Nanobody variants against a DUF2605 domain-containing protein

Our target is a DUF2605 domain-containing protein from Cyanophyceae.

Target sequence: MINPYFPEPDLFSVRLGPLLGDYHYWLSRSRSLLEFEKIDFLDTQQQSDLLGRVHQTLSEVIAARSLFKATYGQIGIELNLLETWHDLVSECWQIMIQLRLGQSN

Starting nanobody, numbered sequentially along its chain: EVQLVESGGGLVQPGGSLTLSCAASGSLDRFVLMAWYRQAPGKKRELVAGILGSGATIYMDSVKGRFTISRDNAKNSVYLQMNSLRAEDTAVYYCAAQDRRSESNIDYWGQGTLVTVSS

The two are predicted to dock like this:
């Protein structure tokens, strides 16, 4: 079953490890989409800008997740950073939903 | 090749402060992460604090509120302000960097600077 909307987690109660894993997964899928498909409801500049933000955020999520694992979870990440990452993941999810609806399946 | 050079270590009394500096041989823009690690005698090297390419910071719980990591891109430098120092903060402190193209590894290490906290 396809979830048409990314669930909004309660960032105060969500465990950081699974959250970082989810961000890693969805940003990786978003990067692949934005690199290999032209998104017809975005102009070229919009898609290029989004891909750049996804690239940068994905690199940071990977680094943070690696640190989280290496420290056995003894690091903290500021809530406003998590919210920034979450907003980008949500933006990418909306685009994926729009593409699936346009594909009629 | 990337070179990282630490400075600012020394002897300090408990409750005191020190600022460590790390100068990189080139632009910090190539790094997704710059970090400080430390290694006390007989212990594993451990993360202290990190700063991501976006400028966002990460701290080990043991130093949060006492240490502050920052960077100056114009000087290709990263700093660790250490306040309220304790005996358990005694260690060799290493500057570290992860290239933005690396997926899970610290790619570059400095040679370390010794911090000793004793009365």
């Amino acid at each position: 079953m396809i979830n048409p909307y990314f669930p909004e987690p309660d960032l105060f109660s969500v465990r950081l490890g699974p959250l970082l894993g989810d961000y890693h997964y969805w940003l990786s899928r978003s990067r692949s989409l934005l690199e290999f498909e032209k998104i017809d409801f975005l102009d070229t500049q919009q898609q290029s800008d989004l891909l750049g933000r996804v690239h940068q955020t994905l690199s940071e999520v990977i680094a943070a997740r690696s640190l989280f694992k290496a420290t056995y979870g003894q690091i903290g990440i500021e809530l406003n950073l998590l919210e920034t990452w979450h907003d980008l993941v949500s933006e990418c999810w909306q685009i994926m939903i729009q593409l699936r609806l346009g594909q009629s399946n | 090749e990337v070179q990282l050079v630490e400075s600012g270590g020394g002897l300090v009394q408990p409750g005191g402060s020190l600022t460590l500096s790390c100068a990189a041989s080139g632009s910090l823009d190539r790094f997704v992460l710059m970090a400080w690690y430390r290694q006390a005698p007989g212990k594993k090297r451990e993360l202290v604090a990190g700063i991501l390419g976006s400028g966002a910071t990460i701290y080990m719980d043991s130093v949060k509120g006492r240490f502050t990591i920052s960077r100056d891109n114009a000087k290709n430098s990263v700093y660790l302000q250490m306040n309220s120092l304790r005996a358990e903060d005694t260690a060799v402190y290493y500057c570290a960097a992860q290239d933005r193209r690396s997926e899970s590894n610290i790619d570059y290490w400095g040679q370390g600077t010794l911090v000793t906290v004793s009365s």

All the structures and binding effects we discuss come from computation, not measurement.

In the first trial, Q98I in the nanobody's CDR3 is predicted to weaken binding greatly relative to the starting design, our baseline. Q98 only grazes target A63, yet with isoleucine the complex cannot be modelled reliably. So slight a contact does not explain the loss.

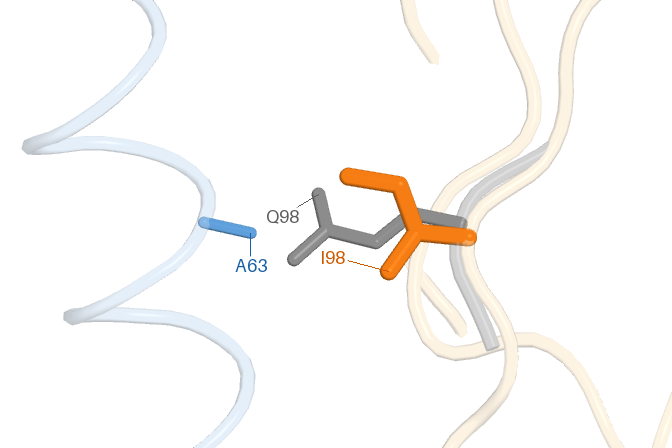
Q98I near target A63, overlaid on the baseline pose, with the old side chain gray, the new one orange and the target blue. The close-ups each come from a single predicted structure, whose polar contacts are dashed; the discussion ignores those that don't recur across predictions.

If we introduce S104Y, also in CDR3, we see much looser predicted binding. The serine just brushes target S66, and the tyrosine variant finds no convincing placement. Perhaps the loop cannot accommodate a ring here.

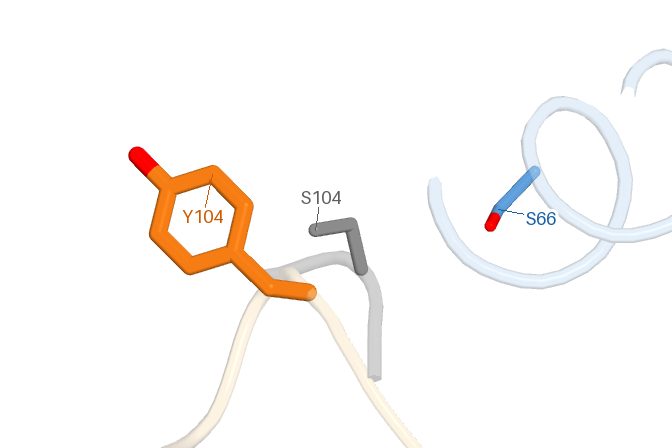
S104Y beside target S66.

In simulations of the complex, the CDR2 variant I58Y is predicted to bind far less favorably than the baseline. I58 makes a hydrophobic contact with target I75, whereas tyrosine leaves the docking uncertain. A longer side chain with a polar tip probably fits this patch poorly.

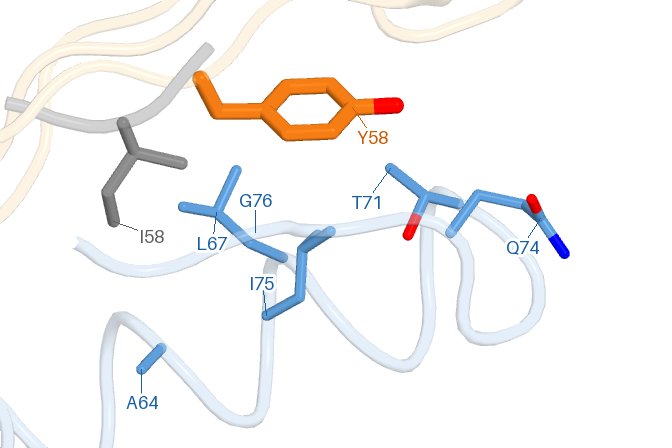
I58Y among target L67, T71, Q74 and I75.

The predicted effect of L52R, again in CDR2, is strongly detrimental. Leucine rests against target E60 and W85. Arginine could in principle pair with that glutamate, but no dependable complex emerges, suggesting that compact, nonpolar packing matters more here than complementary charge.

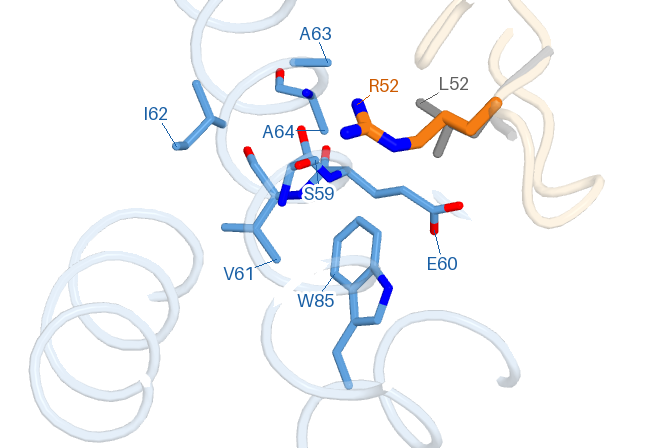
L52R overlaid on the baseline pose, near target E60, A63 and W85.

R100Y, in CDR3, greatly improves predicted binding. Where arginine hardly reaches target S59, tyrosine lies against both Q56 and S59. Its flat ring likely covers this helix surface better than a flexible, charged chain does. We carry R100Y forward in the new baseline.

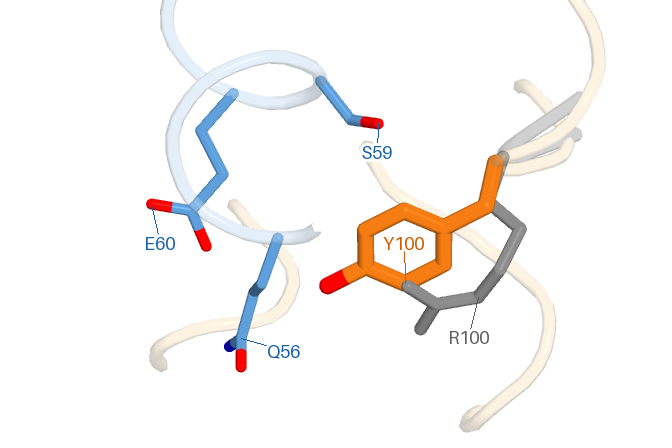
R100Y with target Q56, S59 and E60.

If we now introduce S54Y in CDR2, we see much looser modelled binding. S54 hydrogen-bonds to target E60 through both backbone and side chain, while the variant has no well-defined binding mode. Tyrosine keeps a hydroxyl, but presumably holds it too far out to replace serine's.

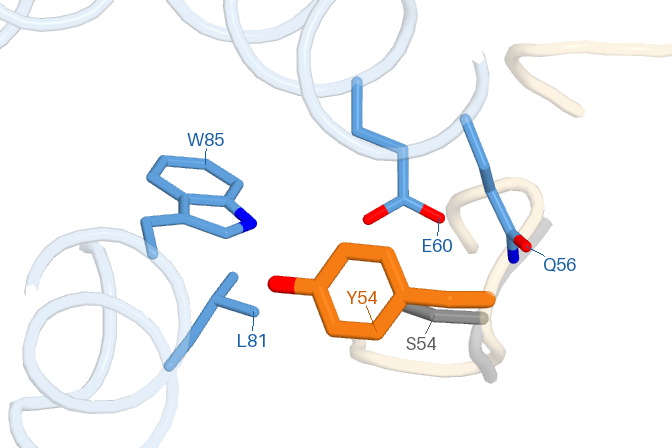
S54Y overlaid on the baseline pose, near target Q56, E60, L81 and W85.

The CDR1 variant V32Y is computed to bind far less favorably than the baseline. Valine nestles against S59, E60 and A63 on the target helix. With tyrosine the nanobody cannot be placed with confidence, plausibly because this close fit leaves no room for a ring.

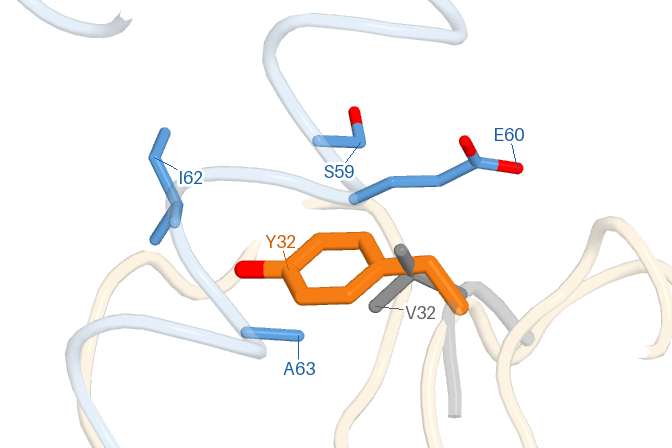
V32Y with target S59, E60, I62 and A63.

The computed effect of E103Q in CDR3 is neutral. Glutamate and glutamine both merely skim target I62, so the charge seems to matter little. We keep E103.

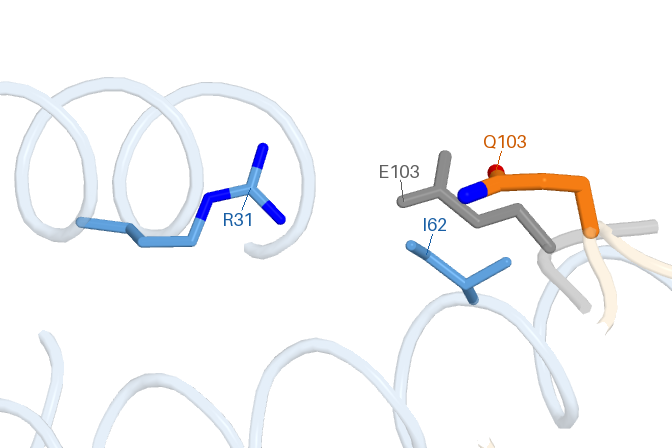
E103Q with target R31 and I62.

S54M is predicted to weaken binding sharply. Methionine has no hydroxyl to offer target E60, and the model yields no trustworthy arrangement. Both the missing hydrogen bond donor and the added length may be responsible.

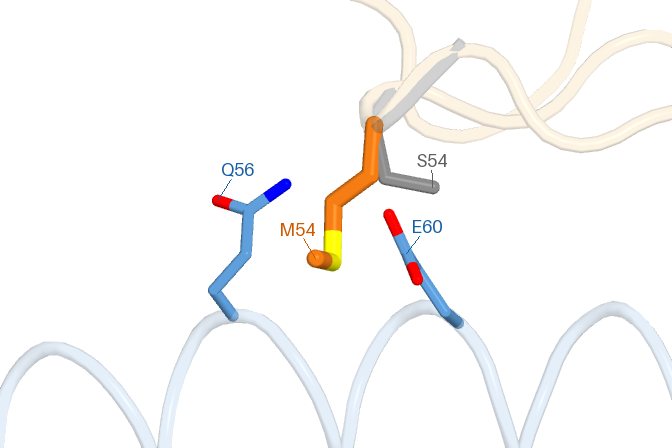
S54M beside target Q56 and E60.

If we introduce G53N, next door in CDR2, we see much looser predicted binding. Either residue makes only glancing contact with target Q56 and E60, but the nanobody's Y100 loses its packing against Q56. Glycine may allow a loop shape that lets CDR3 seat properly, so a mutation's cost can appear in another loop.

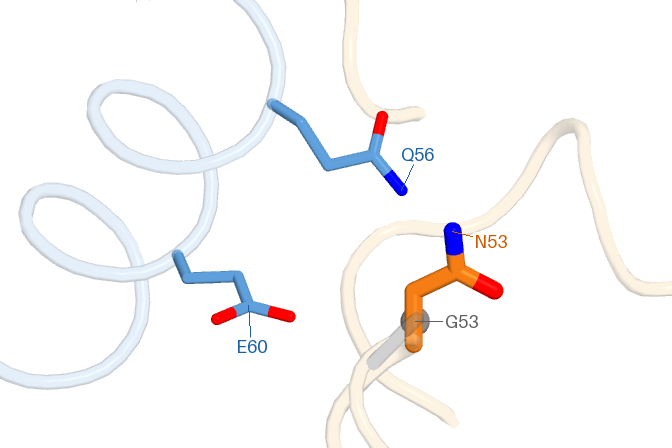
G53N with target Q56 and E60.

In simulations, the I58L variant is predicted to bind more favorably than the baseline. The side chain's packing shifts from I75 to I77 on the target strand, and the nanobody's framework residue M60 picks up I75. Leucine has the same size and nonpolar character as isoleucine, so its different branching probably lets the two residues share the strand better. I58L joins R100Y in the baseline.

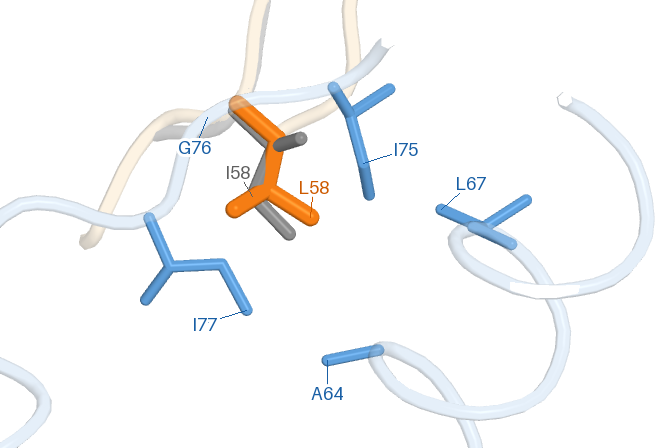
I58L among target L67, I75, G76 and I77.

Tried on this new baseline, E103Q again has a neutral predicted effect. Glutamate now makes no lasting contact with the target, and glutamine only brushes its I62. The baseline stays as it is.

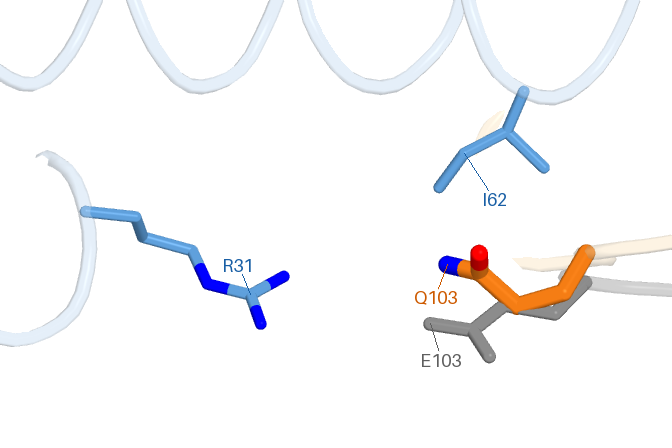
E103Q near target R31 and I62.

S54N weakens predicted binding. Asparagine keeps the backbone hydrogen bond to target E60, but the side-chain bond gives way to simple packing, and the nanobody's L52 loses its hold on E60. Even a modestly larger polar group appears to upset the local geometry.

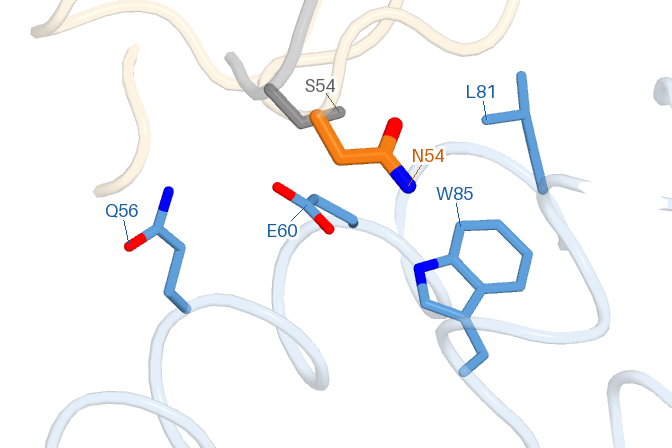
S54N with target Q56, E60, L81 and W85.

If we introduce S54K instead, we see much looser computed binding. Despite its positive charge, lysine scarcely meets target E60 or Q56, and serine's hydrogen bonds disappear. Nanobody L52 also stops packing against target E60, as does M60 against target I75. A new backbone hydrogen bond between Y100 and target S59 does not make up the difference.

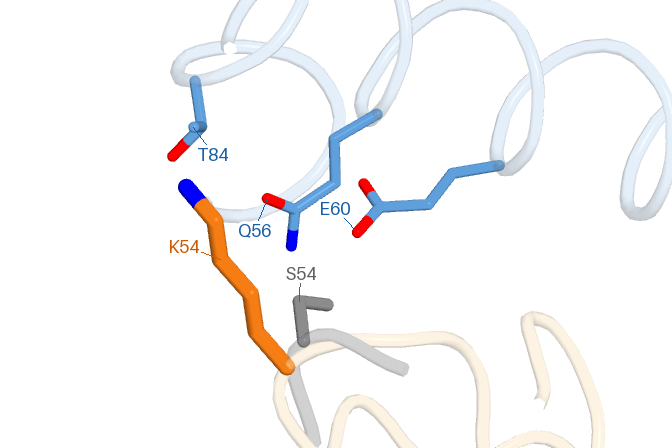
S54K with target Q56, E60 and T84.

From the simulations, the CDR3 variant N105H is expected to bind about as favorably as the baseline. Asparagine hydrogen-bonds to target S66, while histidine makes no persistent contact. That bond apparently contributes little, perhaps because water can replace it. We retain N105.

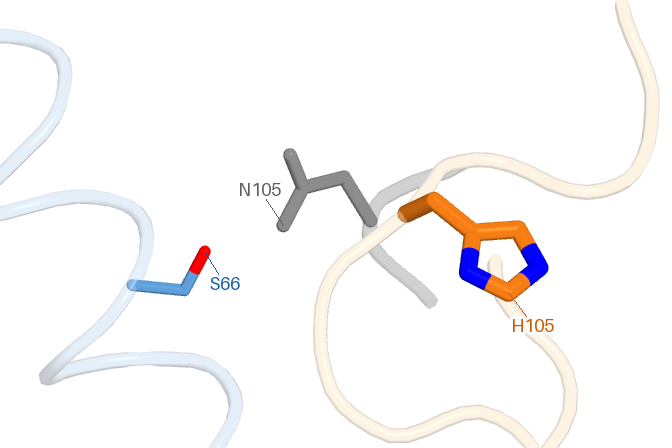
N105H beside target S66.

The predicted effect of L58Y is strongly detrimental. We go from leucine packed against target I77 to a complex with no reliable structure. Tyrosine has now fared badly against both isoleucine and leucine, which supports the idea that this site suits a medium-sized aliphatic residue.

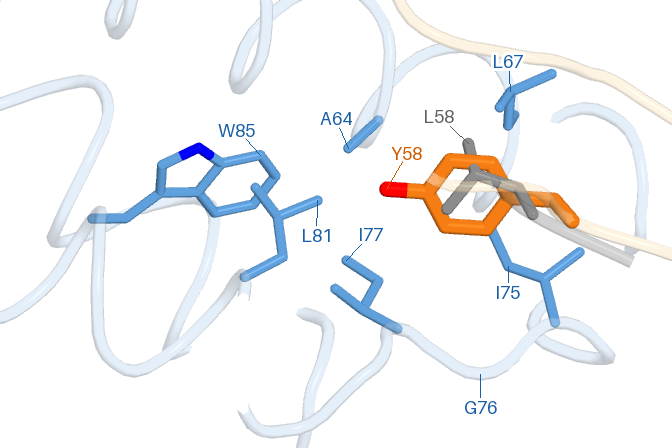
L58Y among target L67, I75, I77 and W85.

A56F, in CDR2, has essentially no effect on predicted binding. Alanine touches target L81, and phenylalanine extends that packing to N80. There seems to be room for the ring, but the added contact brings no clear benefit, and we do not keep it.

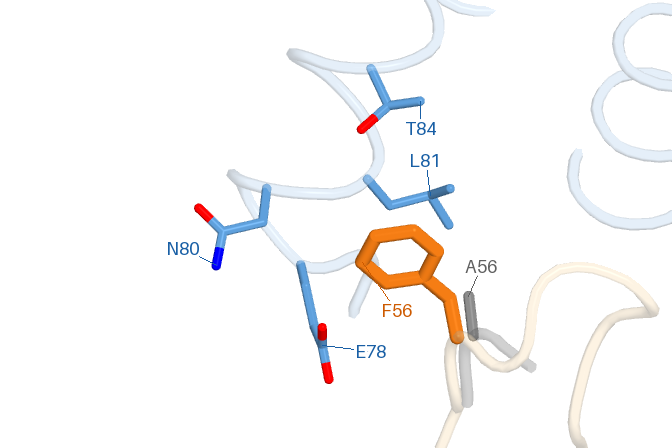
A56F with target E78, N80, L81 and T84.

If we introduce A56G, we see tighter predicted binding. Glycine gives up alanine's packing against target L81, only grazing that residue and E78, while nanobody L52 regains the contact with target W85 that it has in the starting design. Since phenylalanine is tolerated here, relief of crowding is an unlikely explanation. More plausibly, glycine's backbone freedom helps CDR2 settle. We keep A56G.

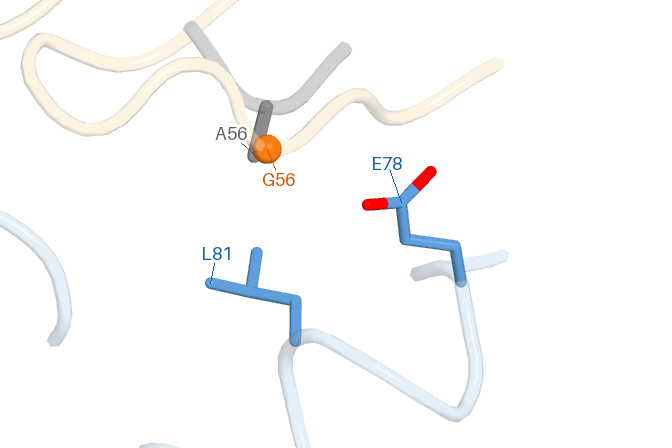
A56G with target E78 and L81.

The best design of the series therefore combines A56G, I58L and R100Y. It is predicted to bind far better than the start, with a confidently modelled interface.

Final sequence: EVQLVESGGGLVQPGGSLTLSCAASGSLDRFVLMAWYRQAPGKKRELVAGILGSGGTLYMDSVKGRFTISRDNAKNSVYLQMNSLRAEDTAVYYCAAQDYRSESNIDYWGQGTLVTVSS

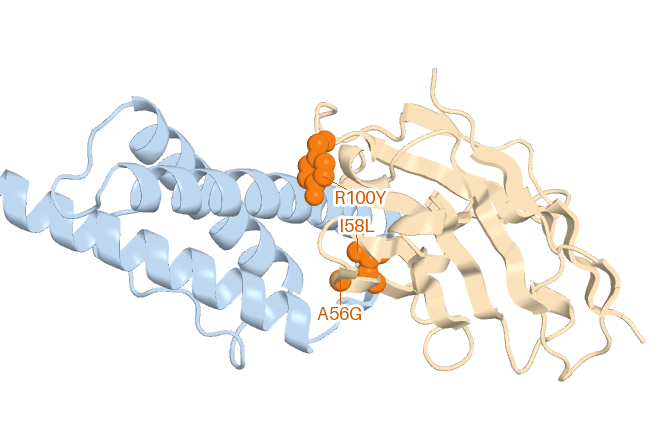
The final complex, with the target pale blue, the nanobody pale orange and the side chains that differ from the start as orange spheres.

So what does this target want from a binder? Along its helix, the predictions favor tyrosine over arginine at nanobody position 100, where the ring covers target Q56 and S59 and, in the final model, the residue hydrogen-bonds to Q56. They favor compact nonpolar side chains at positions 32 and 52, and a small serine at 54 to hydrogen-bond with target E60.

Along the target's strand, they favor leucine at 58, which ends up between target I77 and helical L67. Nanobody Y59 and D61 pair backbone to backbone with target G76 and Q74, T57 hydrogen-bonds to target E78, and L33, L47 and M60 of the nanobody add packing, though no trial tests these residues. Glycine is preferred at 53 and 56, probably for the shape it allows CDR2.

The predictions argue against tyrosine at 32, 54, 58 or 104, isoleucine at 98, larger replacements for S54, and long positive side chains at 52 or 54, despite the nearby glutamate. They are indifferent to the mutations tried at 103 and 105. Overall, they favor a close-fitting CDR2, with the added aromatic ring at position 100.